Side-chain replacements in a minibinder against phosphoribosylaminoimidazolesuccinocarboxamide synthase

The site posed a mixed chemical problem: a largely nonpolar helix face lay beside a strand whose backbone needed hydrogen-bond partners, with charged side chains at the margin. It belonged to phosphoribosylaminoimidazolesuccinocarboxamide synthase, a purine biosynthesis enzyme from Gammaproteobacteria, and the sequence used may represent one domain. The binder had 93 residues. All structures and effects on binding were computational predictions, and none was measured.

Target sequence: TEVLVKKLKTIPVECVVRNYAAGSLCRRLGVEEGKELTPPTFELFFKDDALGDPMVNESQAIALGWATAEQLAKMKELTYQVNDVLKALFEAGNMLLVDF

Starting binder sequence: RRTRITFPDGSYLEYDADALEARLNVRGRVIIFRIDSNGTLRIYSRPADEDDDDARLIFEYSDDGLTTVTVPLDADGDDALTLRIRRRPKKKQ

Initially, the binder's first two strands lay against the target helix, from Leu78 to Ala92. Its eighth strand paired with the target strand through backbone hydrogen bonds from binder Arg84, Arg86 and Arg88. Each round made replacements in the binder and was judged against the working design, the best obtained up to that point.

Round 1. The variant Asn25 to His was predicted to behave as a binder equivalent to the starting design. Neither side chain at this third-strand position made steady contact with the target, so the exchange apparently left the interface chemistry untouched. It was not retained.

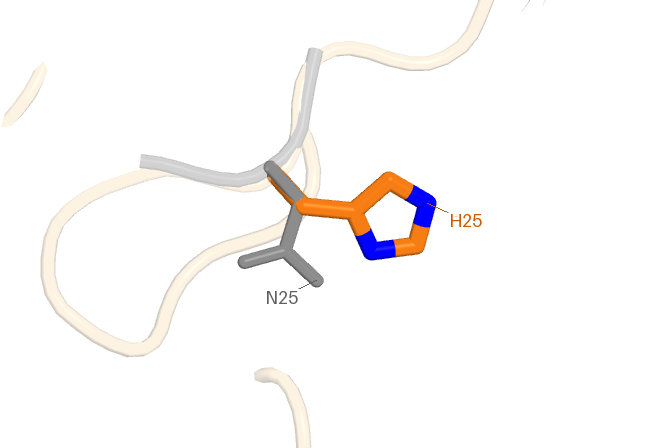
Binder Asn25 to His, with the old side chain gray and the new one orange; target residues, blue in the close-ups, are too distant to appear here. Only one of the repeated predictions is pictured each time, with dashes for its possible hydrogen bonds; a bond that most other predictions lack is treated as absent in the text.

Round 2. With Arg86 replaced by Gln, the complex was expected to be about as stable as before. Gln gave up the packing of Arg against target Leu96 and Val98 but kept the backbone hydrogen bond with Leu96. This eighth-strand position therefore seemed to contribute mainly through its backbone. Arg86 was kept.

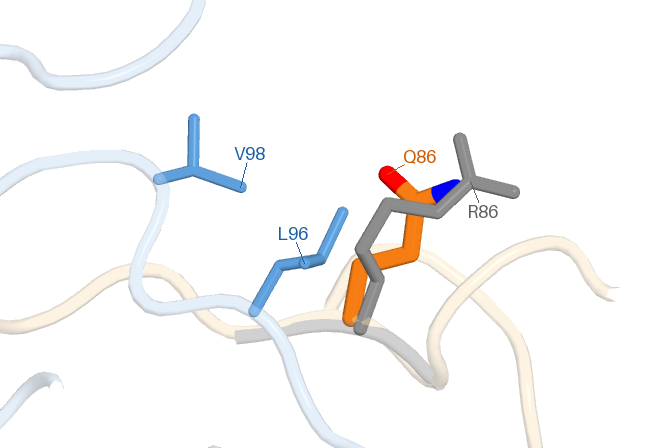
Binder Arg86 to Gln, beside target Leu96 and Val98.

Round 3. The predicted effect of Leu81 to Arg was to strengthen binding. Leu, in the eighth strand, had only grazed target Phe100. Arg packed against that ring, formed a salt bridge with target Glu14 and hydrogen-bonded to the backbone of target Cys15. A long aliphatic stem ending in a charged hydrogen-bond donor evidently suited this mixed margin. The variant became the working design.

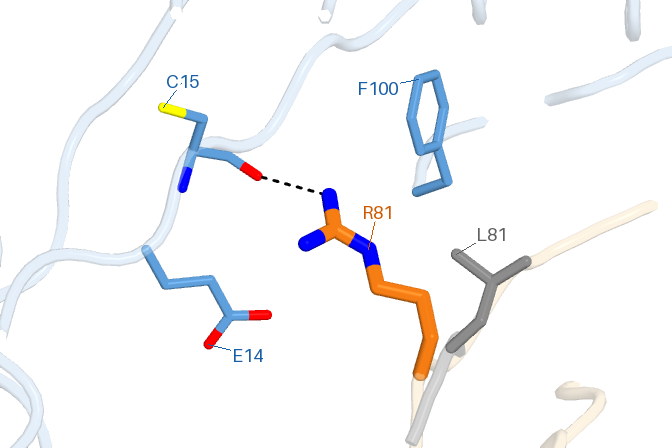
Binder Leu81 to Arg, with target Glu14, Cys15 and Phe100.

Round 4. The variant combining Arg81 to Met and Arg84 to Thr behaved, in the model, as a compromised binder. Met81 made no steady target contact. Thr84 preserved the strand pairing but lost packing on target Ala22 and Asp99, and offered Asp99 a hydrogen bond in place of a salt bridge. Either lost charge pair could have contributed, and both arginines were kept.

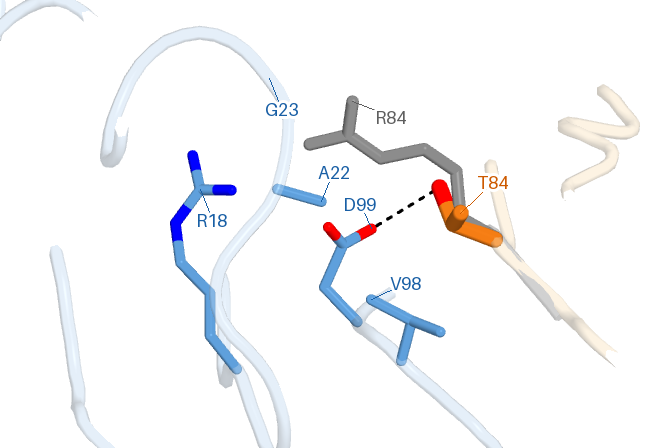
Binder Arg84 to Thr, with target Arg18, Ala22, Val98 and Asp99.

Round 5. Once the binder acquired Tyr15 to His and Asp79 to Glu, the complex was predicted to be more stable. The smaller ring at second-strand position 15 still packed on target Val85 and Leu89, though no longer on Ala88, while loop position 79 stayed clear of the target. Binder Leu20 loosened from target Ala92, and binder Ile35 gained target Phe90 and Met95. The smaller ring may have let the sheet settle differently, but neither replacement was tested alone. Both were carried forward.

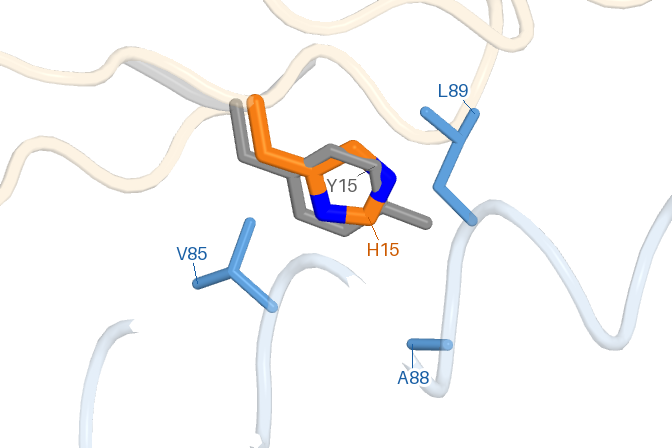
Binder Tyr15 to His, against target Val85, Ala88 and Leu89.

Round 6. What Ala22 to Leu, Leu66 to Val and Ile85 to Val did to predicted binding was weaken it. Binder Leu22, in the third strand, reached target Leu89, and binder Val85 retained target Phe90 and Leu97. However, the shorter Val66 no longer reached from its loop to target Val98, and binder Arg81 lost its salt bridge. Added helix packing apparently did not offset the losses, and the set was discarded.

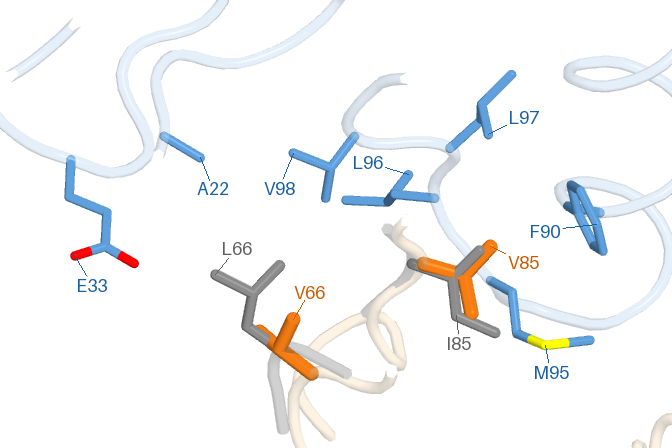
Binder Ile85 to Val and Leu66 to Val, near target Phe90, Leu97 and Val98.

Round 7. The variant carrying Pro8 to Ile, Leu13 to Arg and Leu20 to Ile was predicted to be a severely compromised binder. Arg13 abandoned the contacts of Leu with target Val82 and Val85, plausibly because a charge was ill suited to that nonpolar patch. Loop residue 8 shifted from target Leu78 to Gln81, and binder Ile5 and Phe7 also lost helix contacts. Ile20 packed on target Leu89 and Ala92, but none of the three was retained.

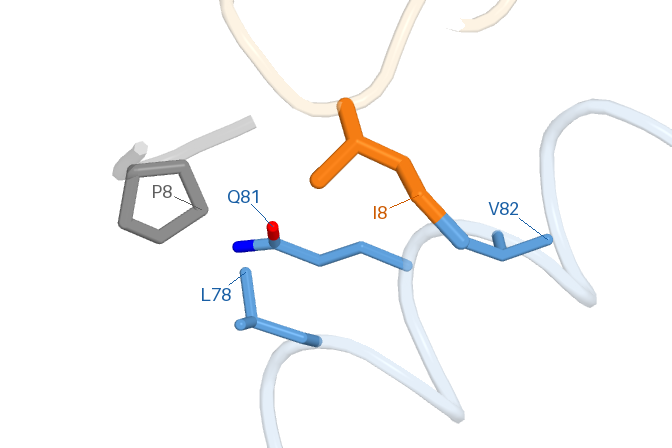
Binder Pro8 to Ile, with target Leu78, Gln81 and Val82, and the old binder superimposed on the new pose.

Round 8. With Asp74 to His and Arg81 to Trp, the complex was expected to be much less stable. Loop position 74 touched the target in neither form. Trp81 packed on target Val82 and Leu86, forfeiting the Glu14 salt bridge and the hydrogen bonds that Arg by then made to the target backbone at both Cys15 and Phe100. Binder Arg84 also lost packing. Aromatic bulk seemed a poor substitute for those polar contacts, and the pair was dropped.

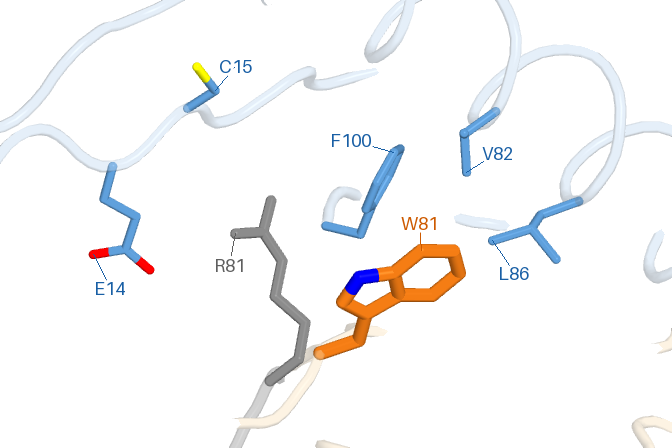
Binder Arg81 to Trp, among target Glu14, Cys15, Val82, Leu86 and Phe100.

Round 9. The computed effect of Ile85 to Phe and Arg87 to His, both in the eighth strand, was to weaken binding. Phe85 kept target Phe90 but exchanged Leu97 for Met95, and binder Ile35 lost Phe90 and Met95, suggesting that the ring crowded this hydrophobic cluster. His87 hydrogen-bonded to the target backbone at Asn94 instead of Gly93. The two effects could not be separated, and neither replacement was adopted.

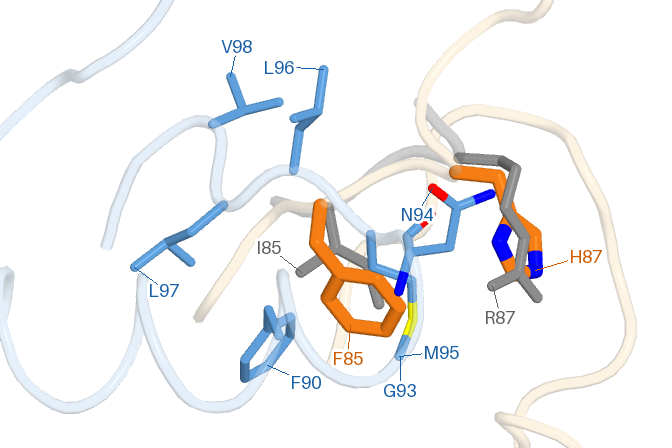
Binder Ile85 to Phe and Arg87 to His, with target Phe90, Gly93, Asn94, Met95 and Leu97.

Round 10. The variant with Tyr61 to Ile and Arg81 to Asn behaved computationally as a much poorer binder. Ile61, in the sixth strand, still packed on target Met95, although binder Ile35 lost both that residue and Phe90. Asn81, short and neutral, only brushed target Glu14 and Lys47. Its failure to reproduce the contacts of Arg was a plausible cause, and the working design stood.

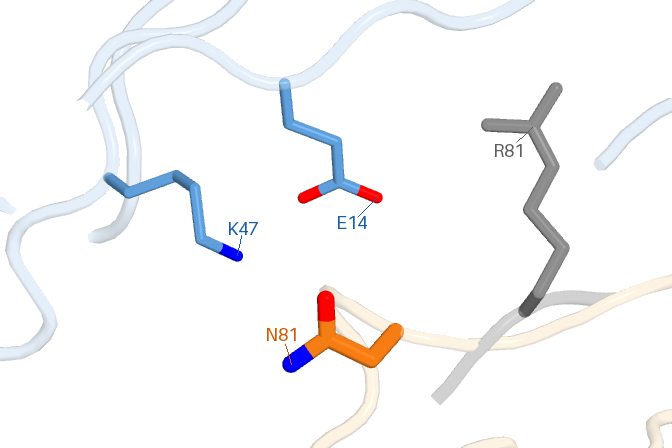
Binder Arg81 to Asn, near target Glu14 and Lys47, with the old binder superimposed on the new pose.

Round 11. Given Leu13 to Val alone, the complex was predicted to be less stable. Val still touched target Val82 and Val85, but binder Ile5 lost both and binder His15 lost target Leu89, while binder Phe33 gained target Leu86 and Phe90. The longer Leu probably helped seat the neighboring strands on the helix, and it was kept.

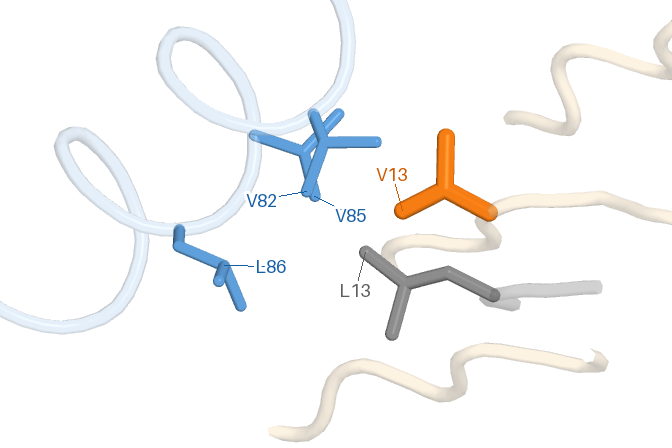
Binder Leu13 to Val, facing target Val82, Val85 and Leu86.

Round 12. What Leu20 to Tyr, Glu21 to Leu and Arg81 to Lys did to modelled binding was leave it about as it was. Tyr20 packed on target Ala92, and position 21 remained marginal to the interface. Lys81 lost the hydrogen bonds to the target backbone but preserved the Glu14 salt bridge and Phe100 packing. A different long cation thus appeared acceptable, although the other replacements could have masked a cost. The set was not adopted.

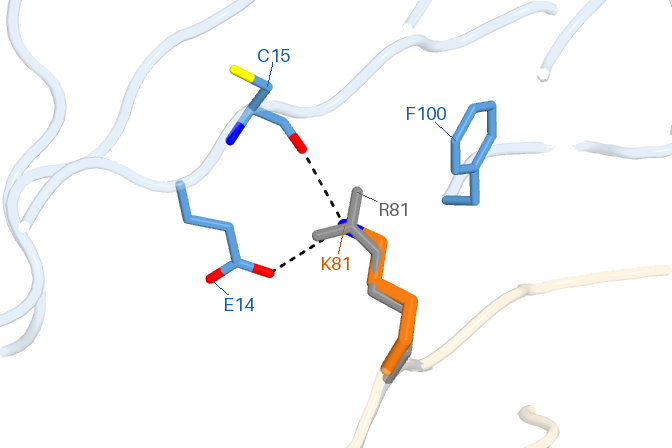
Binder Arg81 to Lys, with target Glu14, Cys15 and Phe100.

Round 13. The variant Ile5 to Val was predicted to behave much like the working design. The shorter first-strand side chain kept target Gln81 but released Val82 and Val85, while binder His15 picked up target Ala88. Those lost contacts seemed dispensable or readily compensated. The working design was unchanged.

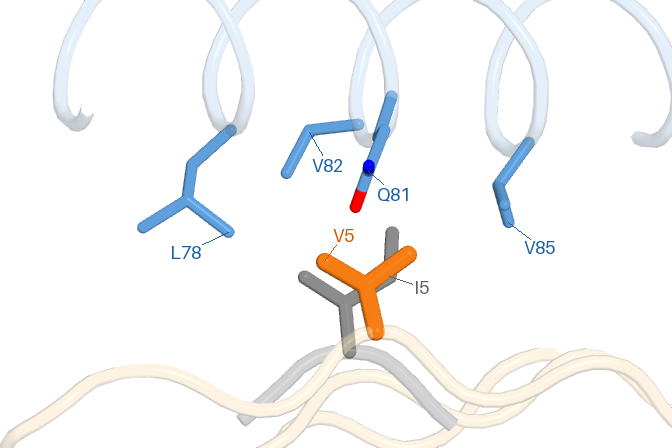
Binder Ile5 to Val, beside target Gln81, Val82 and Val85.

Round 14. With Ile5 to Tyr, Arg81 to Glu and Arg88 to His, the complex was expected to be far less stable. The binder could not be placed reliably, so no new contacts could be assigned. Glu81 might have been repelled by target Glu14, Tyr5 might have crowded the helix, and His88 removed a loop arginine that had paired with target Glu91. These explanations remained conjectural, and the variant was discarded.

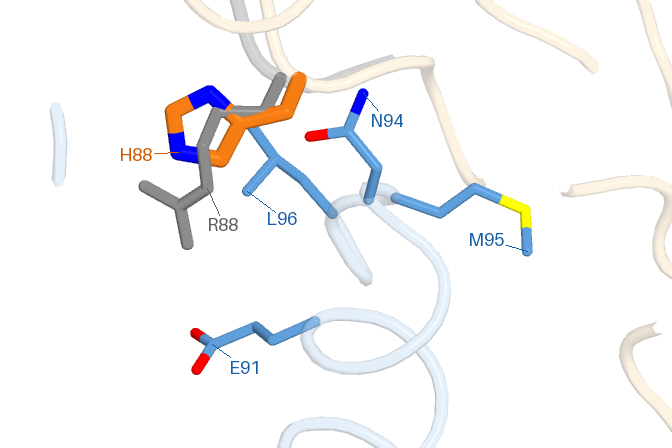
Binder Arg88 to His, with target Glu91, Asn94, Met95 and Leu96.

Round 15. The predicted effect of Ile5 to Val, Leu20 to Pro and Ser37 to Ala was to strengthen binding. Val5 again touched only target Gln81, Pro20 packed on target Ala92, and loop position 37 made no steady contact. Binder His15 gained target Ala88 and binder Phe33 gained target Leu89, although binder Arg81 lost its salt bridge. Since Val5 alone had been neutral, the benefit probably involved the loop replacements, perhaps through stiffening by proline. All three entered the working design.

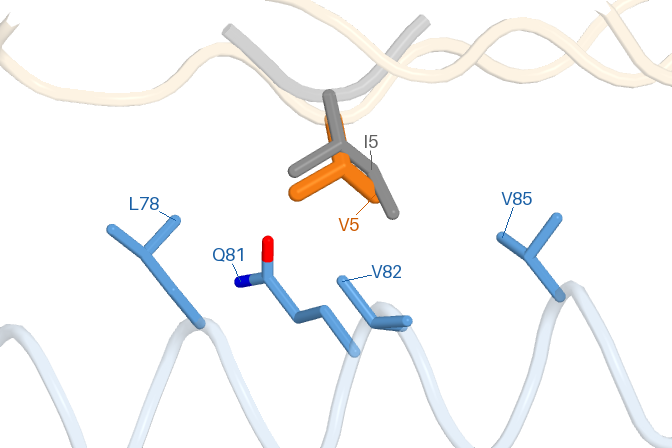
Binder Ile5 to Val, along target Leu78, Gln81, Val82 and Val85.

Round 16. The variant combining Ala48 to Asp and Asp63 to Gly behaved, in the model, as an improved binder. Both positions lay in loops and had no steady target contact before or after, so the contacts did not explain the result. Both replacements were carried forward.

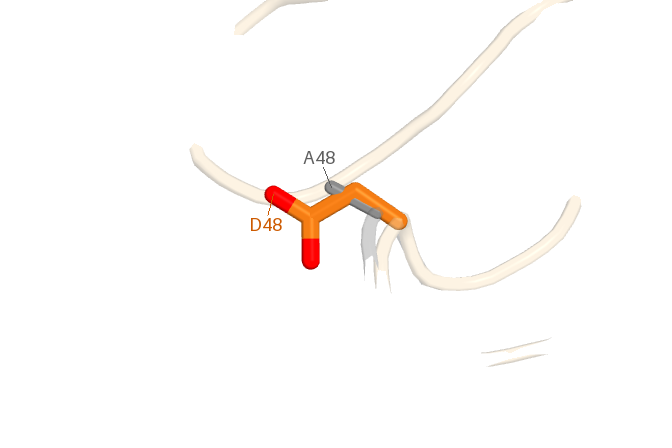
Binder Ala48 to Asp, with no target residue near enough to be drawn.

Round 17. Once the binder acquired Arg27 to Gln and Arg84 to Thr, the complex was predicted to be much less stable. Loop position 27 stayed away from the target. As in round 4, Thr84 kept the backbone pairing but lost the Asp99 salt bridge and packing on target Ala22. This recurrence suggested that Arg84 was useful despite the nearby like charge of target Arg18, although Thr84 was never tested alone. The pair was dropped.

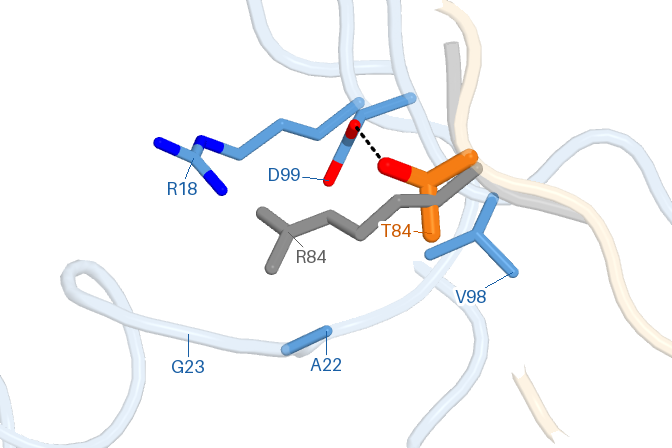
Binder Arg84 to Thr, surrounded by target Arg18, Ala22, Val98 and Asp99.

Round 18. What Leu66 to Ala, Arg84 to Lys and Arg88 to Gln did to computed binding was weaken it. Ala66 did not reach target Val98. Lys84, though still positive, neither formed the Asp99 salt bridge nor packed on target Ala22. Gln88 retained the contacts with target Asn94 and Leu96 and added a hydrogen bond. The losses at positions 66 and 84 were the likelier causes, and the set was not retained.

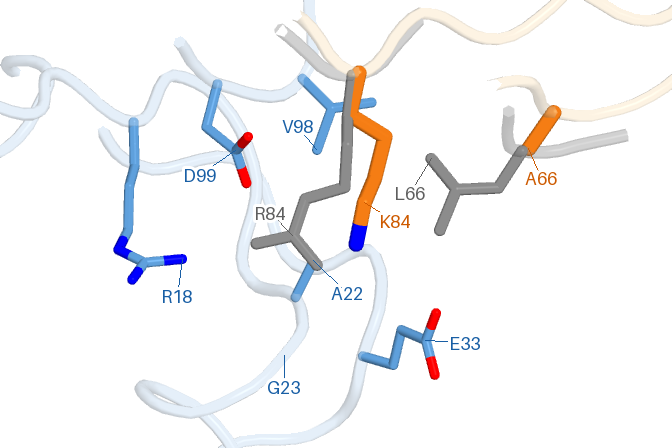
Binder Arg84 to Lys and Leu66 to Ala, with target Arg18, Ala22, Val98 and Asp99.

The best design overall was that of round 16, which was predicted to bind far better than the starting design and had a confidently modelled interface. It carried Val5, His15, Pro20, Ala37, Asp48, Gly63, Glu79 and Arg81.

Final binder sequence: RRTRVTFPDGSYLEHDADAPEARLNVRGRVIIFRIDANGTLRIYSRPDDEDDDDARLIFEYSGDGLTTVTVPLDADGDEARTLRIRRRPKKKQ

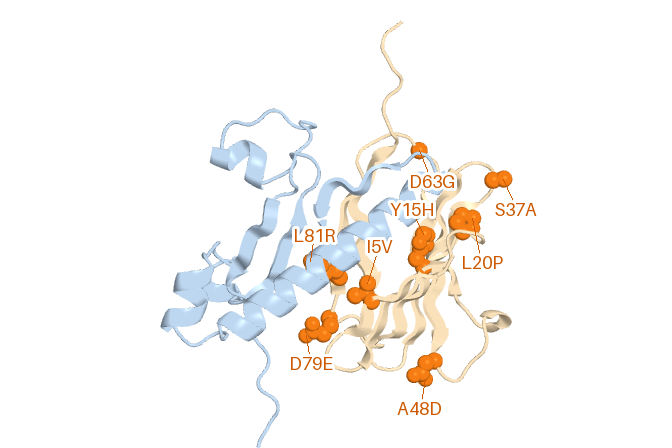
The final complex, with the target pale blue, the binder pale orange and side chains that differ from the start as orange spheres.

The predictions favored a binder that paired its eighth strand with the target backbone from Asn94 to Asp99 and placed a long cation at binder positions 81 and 84. Arg81 gave the only gain traceable to a single replacement. Its final contacts were with target Phe100 and the Cys15 backbone, so the Glu14 salt bridge did not appear essential. Lys was tolerated there in one combination, whereas every variant containing Met, Trp, Asn or Glu fared worse. At position 84, facing target Asp99, variants with Thr or Lys fared worse than Arg, always alongside other replacements.

Elsewhere, the models favored well-fitted nonpolar side chains: binder Leu13 against target Val82 and Val85, binder Ile35, Leu41, Leu83 and Ile85 around target Phe90, and binder Leu66 on target Val98. The best design also set binder His15 and Pro20 against the far end of the helix, while positions 5 and 86 each tolerated a smaller residue. The predictions argued against shortening binder Leu13 and, less directly, against charging it, shortening Leu66, resizing Ile85 or removing the positive charge at 81 or 84.